# Editing a nanobody against a Roadblock/LAMTOR2 domain protein

The target was a Roadblock/LAMTOR2 domain-containing protein from Cyanobacteriota.

Target sequence: MAINSQKIGHILQNFVTTTSDVQGAALVTPDGLPLASSLPSGMDDERVSAMSAAMLSLGERIGQELARGDIDRIYVEGNEGFSILTKCDEEAVFIVLASKAAKQGVLMLEIKRAVAELKLLLL

Starting nanobody, numbered sequentially: QWQLVESGGGLVQAGGSLRLSCTASGFTLSKRANAWYRQTAGNEREWVAFILRSGVANYAKSVKGRFTISRDNAKNTVYLQMNSLKPEDTAVYYCATSLWKGKGGSWDHWGQGTPVTVSS

Predicted structure:
Amino acid sequence: MAINSQKIGHILQNFVTTTSDVQGAALVTPDGLPLASSLPSGMDDERVSAMSAAMLSLGERIGQELARGDIDRIYVEGNEGFSILTKCDEEAVFIVLASKAAKQGVLMLEIKRAVAELKLLLL
Amino acid sequence: QWQLVESGGGLVQAGGSLRLSCTASGFTLSKRANAWYRQTAGNEREWVAFILRSGVANYAKSVKGRFTISRDNAKNTVYLQMNSLKPEDTAVYYCATSLWKGKGGSWDHWGQGTPVTVSS
Repeated sequence: MAINSQKIGHILQNFVTTTSDVQGAALVTPDGLPLASSLPSGMDDERVSAMSAAMLSLGERIGQELARGDIDRIYVEGNEGFSILTKCDEEAVFIVLASKAAKQGVLMLEIKRAVAELKLLLL
Repeated sequence: QWQLVESGGGLVQAGGSLRLSCTASGFTLSKRANAWYRQTAGNEREWVAFILRSGVANYAKSVKGRFTISRDNAKNTVYLQMNSLKPEDTAVYYCATSLWKGKGGSWDHWGQGTPVTVSS
């Protein structure tokens, strides 16, 4: 139990340190509780988790109302960078903070790889 | 028909320990995410700990290292072991559960709460 939480934290730390233009990552529950995080100094994982869940909830409503189906990913693009929310499984959502320099194709490949690794620990 | 019942609360001296229990009837706890929350008078409920179906768990910063969440599937029961208790841990403790089904949401079911008082 505690060992899997440490392994998840290690995966996030490696993802942030080895993936170009990634500034932070977190794994959160759909109702906004932190599972693990590797976030910049001064960012609160509980607050990031709560905001991510609110975004997922609204995105799911939009998907339903506009016949887009279940939500796989949400992008928030700002003038300082990206926040990318990717559903990992029924109990987990993967959040990535990336700089404006990030190349989306490369970033999406790296997110896919990280999600696959995280899914193995959530079985 | 669905019920969550907390037990194990009471009065304890600072530095002491308590184990809270949350037993479900009418549904299976191990197929759901489970959590403990607590509430002091005049404040909103705050998250304490959760455990996922996978067994992955996490804790609020204020209790990490002192509290442990666990699950006994045979007894359909979730526990909160509370060690090194402080007066600040005084609250009514609630258990909660959710299925989520890969969607954003809140906790589906809540217990009625068990009061914990930590005296100095």

All structures and binding effects described here were computed, not measured.

## Ala33→Ser, Arg53→Lys and Trp100→Tyr

Together, Ala33→Ser in CDR1, Arg53→Lys in CDR2 and Trp100→Tyr in CDR3 were predicted to be deleterious relative to the starting design. Arg53 had formed salt bridges with target Glu90 and Glu91, Trp100 had rested against target Thr29, Pro30, Asp31 and Glu91, and Ala33 had grazed Glu91. The variant could not be placed reliably, and no single edit could be blamed.

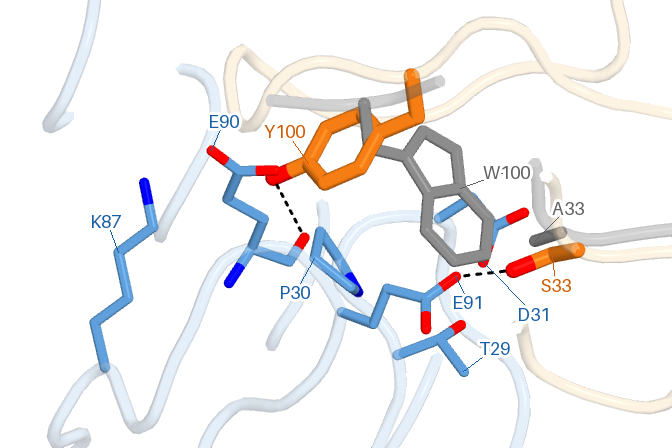
Trp100→Tyr and Ala33→Ser near target Pro30, Asp31 and Glu91, with old side chains gray, new ones orange and target residues blue. Each close-up shows one of several predicted models, with close polar atoms joined by dashes; the description keeps to bonds found in a majority of the models.

## Trp100→Gly

Trp100→Gly alone was predicted to be neutral, leaving the starting design as the current lead. Glycine made no lasting target contact, suggesting that the tryptophan's packing had offered little net benefit.

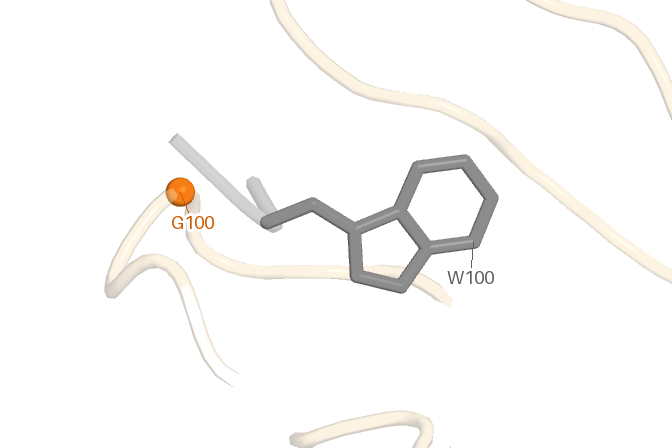
Trp100→Gly, with the old binder overlaid on the new pose and no target residue close enough to draw.

## Asn58→Tyr

The modelled interface deteriorated with Asn58→Tyr in CDR2. Asparagine had hydrogen-bonded to the target backbone at Pro34 and Leu35. The variant gave no dependable pose, perhaps because a bulky phenol could not reproduce the short amide's bonding geometry.

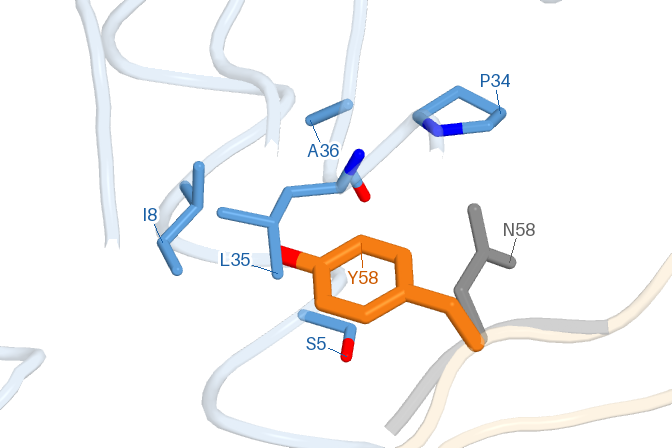
Asn58→Tyr, overlaid on the earlier pose, beside target Pro34 and Leu35.

## Ser54→Arg, Trp100→Gly and Gly102→Phe

Combining Ser54→Arg, Trp100→Gly and Gly102→Phe was predicted to be beneficial, and this variant became the current lead. In CDR2, Ser54 had simply leaned on target Leu122. The longer, positively charged arginine formed salt bridges with target Asp89 and Glu91, hydrogen-bonded to the Leu122 backbone and reached Leu123.

In CDR3, Gly102's backbone hydrogen bond to target Lys87 gave way to phenylalanine packing against a largely nonpolar target patch of Thr29, Pro30, Ala53, Leu56, Glu90, Ala92 and Val93. Gly100 made only glancing contacts. Its earlier neutrality pointed to the other two edits, although their contributions were not separated.

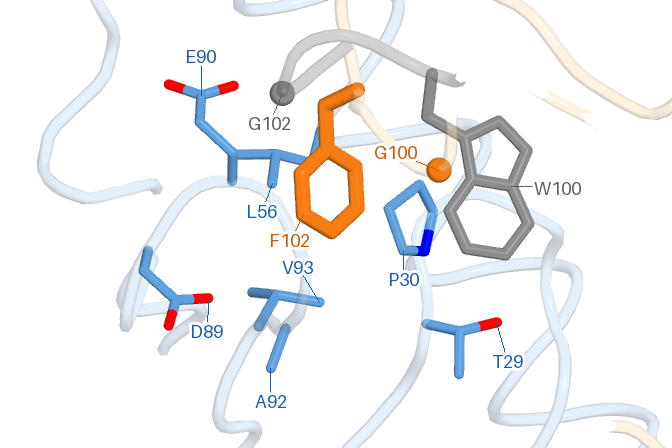
Gly102→Phe and Trp100→Gly near target Pro30, Leu56 and Val93, with the old binder overlaid on the new pose.

## Gly55→Ile, Ala57→Ser and Asn58→Phe

With the CDR2 edits Gly55→Ile, Ala57→Ser and Asn58→Phe, the modelled interface deteriorated sharply. Gly55 and Ala57 had only brushed target Met1 and Ser5, respectively, whereas Asn58 had made hydrogen bonds that a phenyl ring could not supply. That loss was a plausible cause, but the edits came together and yielded no trustworthy pose.

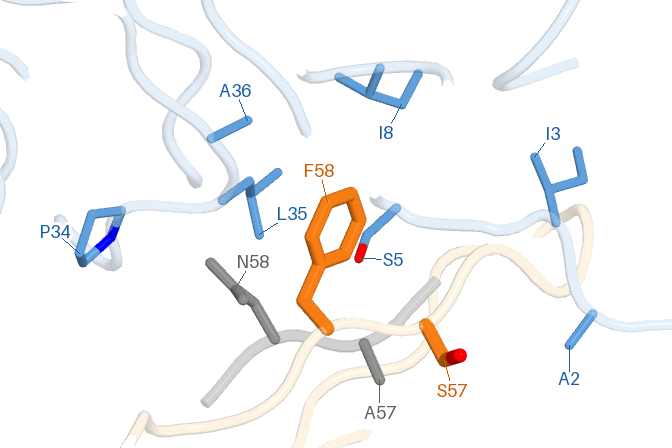
Asn58→Phe and Ala57→Ser near target Ser5, Pro34 and Leu35.

## Phe50→Ile

Phe50→Ile in CDR2 was predicted to be deleterious. The ring had covered target Thr29, Leu33, Pro34 and Leu35, while isoleucine reached only Thr29 and Leu33. Among other shifts, binder Arg54 lost its salt bridge to target Glu91 and its hydrogen bond to Leu122. This surface appeared to need breadth as well as hydrophobicity.

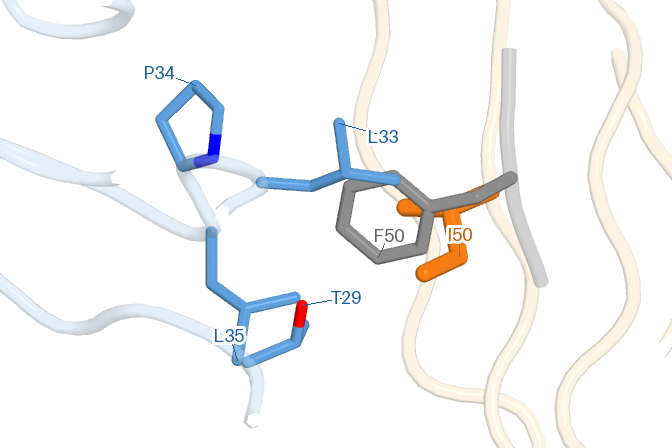
Phe50→Ile against target Thr29, Leu33, Pro34 and Leu35.

## Asn58→Leu

Asn58→Leu was predicted to be strongly deleterious, and no reliable complex emerged. Leucine, similar to asparagine in size, had no side-chain group able to bond with the target backbone at Pro34 and Leu35. Polarity therefore seemed to matter here beyond simple fit.

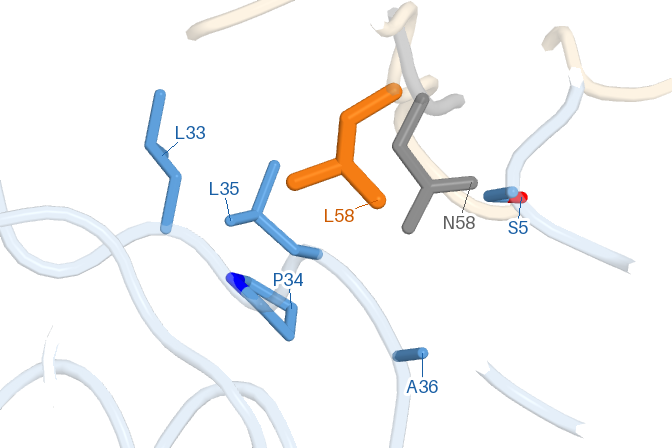
Asn58→Leu beside target Pro34, Leu35 and Ala36.

## Gly100→Tyr, Phe102→Ile and Trp107→Asn

The modelled interface deteriorated greatly under Gly100→Tyr, Phe102→Ile and Trp107→Asn. These CDR3 edits added bulk at a lightly contacting position, withdrew the ring from the patch around target Leu56 and removed the indole lying against target Asp31 and Leu33. Lost aromatic packing may have been responsible, though the variant's placement was too uncertain to tell.

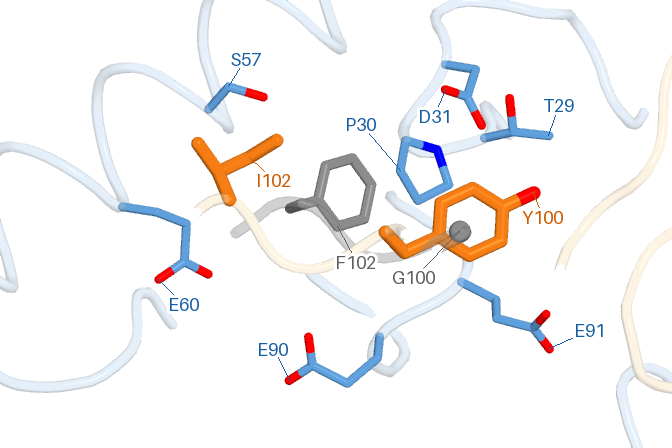
Phe102→Ile and Gly100→Tyr, overlaid on the earlier pose, near target Pro30, Asp31 and Glu90.

## Arg54→Ser, Ala57→Thr and Lys101→Arg

Arg54→Ser, Ala57→Thr and Lys101→Arg were jointly predicted to be strongly deleterious. Ala57 had only skimmed target Ser5, as had CDR3's Lys101 at target Pro30 and Glu90. Removing Arg54's salt bridges to target Asp89 and Glu91 was thus the likeliest explanation, unconfirmed without a credible pose or a separate test.

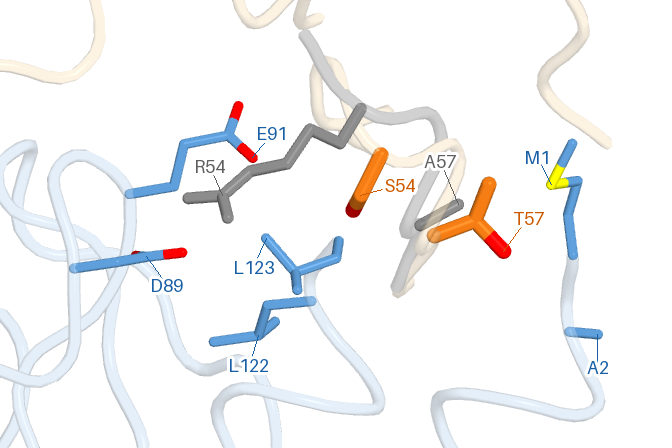
Arg54→Ser and Ala57→Thr near target Asp89, Glu91 and Leu122.

## Gly105→Arg

The modelled interface improved with Gly105→Arg in CDR3, and the edit joined the current lead. Glycine had grazed target Asp31, yet arginine held no persistent target contact. Binder Ser106 gained packing against Asp31, while binder Arg54 lost contact with target Leu123. An indirect effect on the loop was possible, but the contacts did not clearly explain the gain.

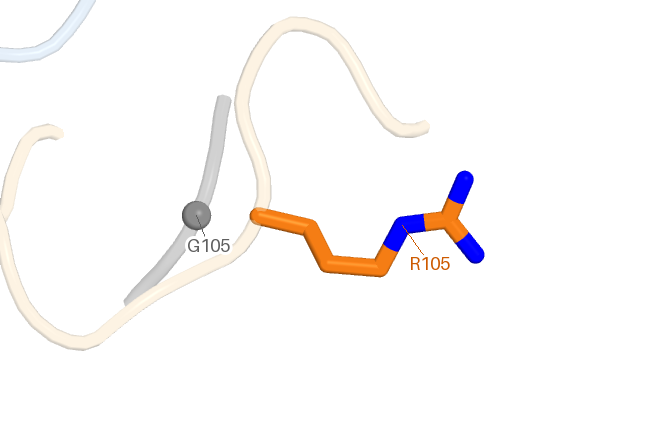
Gly105→Arg, with no target residue near enough to be shown.

## Leu52→Gln

Leu52→Gln in CDR2 caused the modelled interface to deteriorate severely. Leucine had sat against target Thr29 and Leu35. Glutamine kept Leu35 and hydrogen-bonded to the target's Glu91 backbone, while binder Arg53 lost its Glu90 salt bridge and its backbone bond to Glu91. Binder Phe102 also lost contact with target Ala53. Burying a polar amide beside Leu35 may have cost more than the new bond repaid.

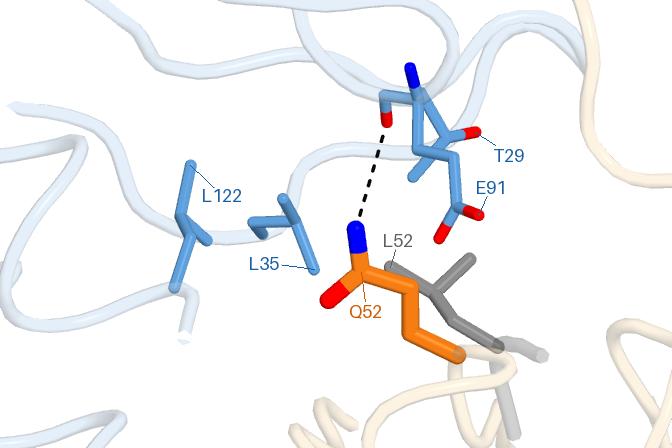
Leu52→Gln among target Thr29, Leu35 and Glu91.

## Ser106→Arg

Ser106→Arg in CDR3 was predicted to be neutral and was not retained. Serine had hydrogen-bonded to target Asp31; arginine bonded to that residue's backbone and preserved the packing. The added charge produced no salt bridge, and binder Arg53 lost its bridge to target Glu90.

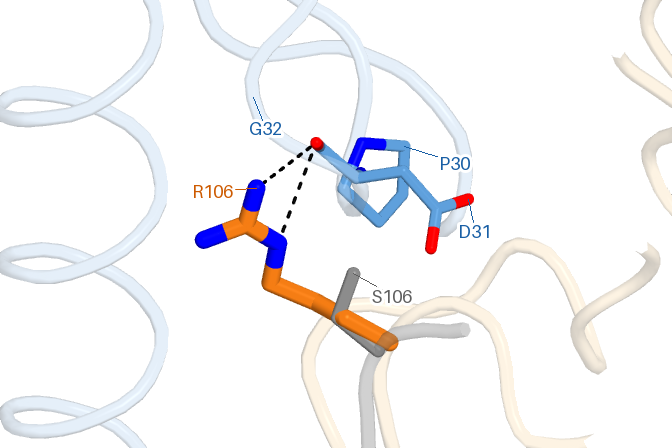
Ser106→Arg beside target Pro30, Asp31 and Gly32.

## Leu52→Val

Leu52→Val was predicted to be neutral, so the current lead stood. The shorter valine only just reached target Thr29 and Leu35, and binder Phe102 gained a backbone-to-backbone hydrogen bond with target Glu90. Binder Arg53 lost the same bonds as in the glutamine variant, suggesting that polarity at position 52 explained that earlier penalty better than those lost bonds did.

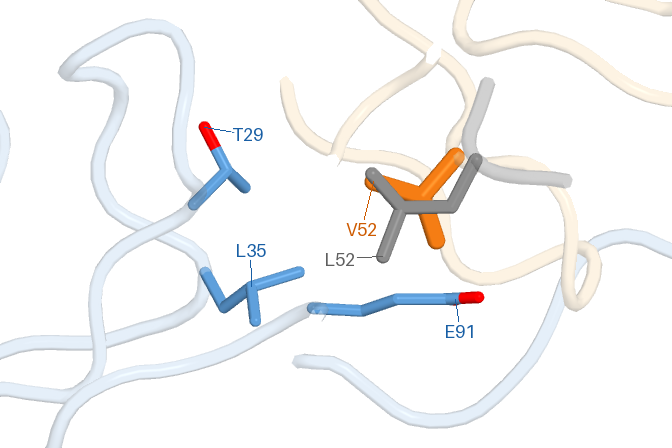
Leu52→Val near target Thr29, Leu35 and Glu91.

## Lys101→Asn

Lys101→Asn was predicted to be beneficial and was carried into the current lead. Lysine had lain against target Glu90, whereas asparagine only brushed Pro30 and Glu90. Binder Arg54 gained a backbone hydrogen bond to target Glu91, so the benefit may have arisen indirectly.

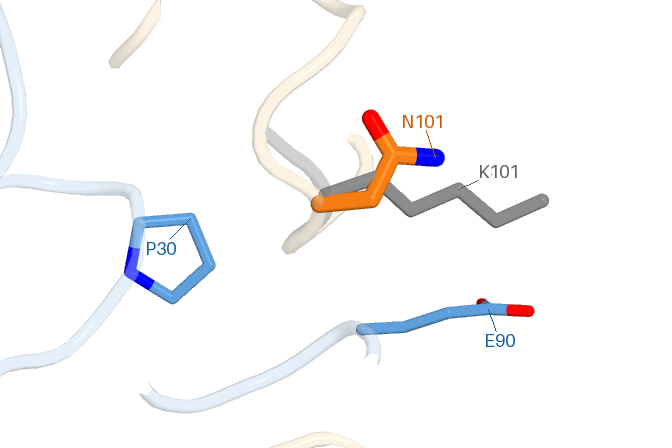
Lys101→Asn beside target Pro30 and Glu90.

## Phe50→Tyr, Gly100→His and Asn101→Gln

Under Phe50→Tyr, Gly100→His and Asn101→Gln, the modelled interface deteriorated steeply. The edits added a hydroxyl to the ring facing target Leu33, Pro34 and Leu35, and enlarged two residues lightly touching target Pro30 and Glu90. Without a reliable pose, misplaced polarity and crowding both remained possible causes.

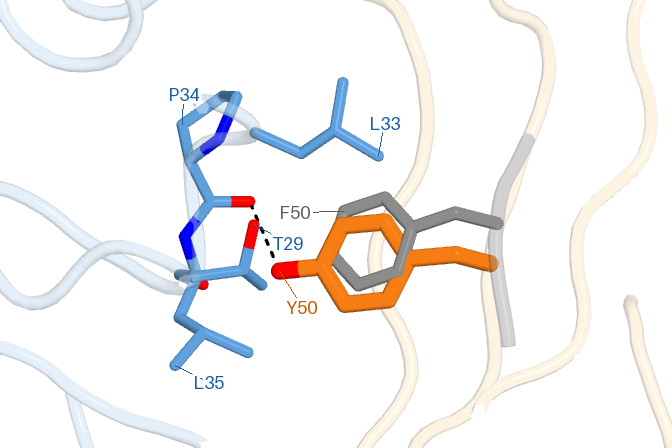
Phe50→Tyr against target Thr29, Leu33, Pro34 and Leu35.

## The resulting design and what the predictions favored

The best design carried Ser54→Arg, Trp100→Gly, Lys101→Asn, Gly102→Phe and Gly105→Arg. Its interface was modelled with confidence and was predicted to be greatly improved over the start.

Final sequence: QWQLVESGGGLVQAGGSLRLSCTASGFTLSKRANAWYRQTAGNEREWVAFILRRGVANYAKSVKGRFTISRDNAKNTVYLQMNSLKPEDTAVYYCATSLGNFKGRSWDHWGQGTPVTVSS

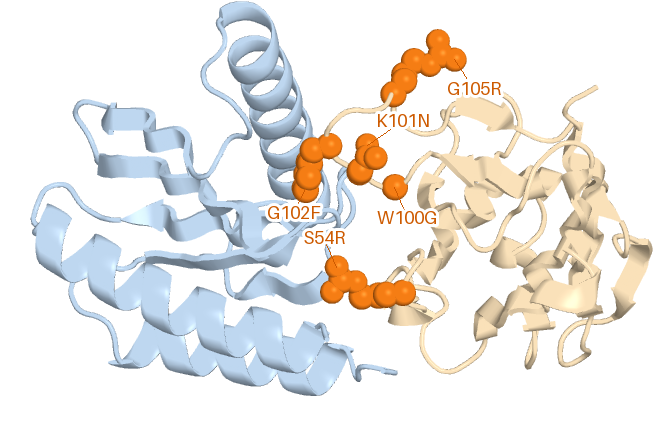
The final complex, with the target pale blue, the binder pale orange and side chains differing from the start as orange spheres.

The predictions favored nonpolar cover for the target surface around Thr29, Leu33, Pro34 and Leu35, supplied by the binder's framework Trp47, a broad ring at Phe50 and leucine or valine at 52. Binder Asn58 added a short amide that bonded to the adjacent target backbone. Binder Arg53 and Arg54 complemented the acidic target stretch from Asp89 to Glu91, and binder Phe102 occupied the patch around target Leu56 and Val93, although these three positions were only edited in combinations. Binder Ser98, Ser106 and Trp107 hydrogen-bonded to target Asp31, and binder Lys103 paired with target Asp70.

Elsewhere in CDR3, glycine sufficed at 100, and Asn101 and Arg105 were favored despite little direct contact. The edits that the predictions most clearly argued against were replacing Asn58 with an aromatic or aliphatic residue, exchanging the Phe50 ring for a smaller branched chain, and placing a polar amide at 52.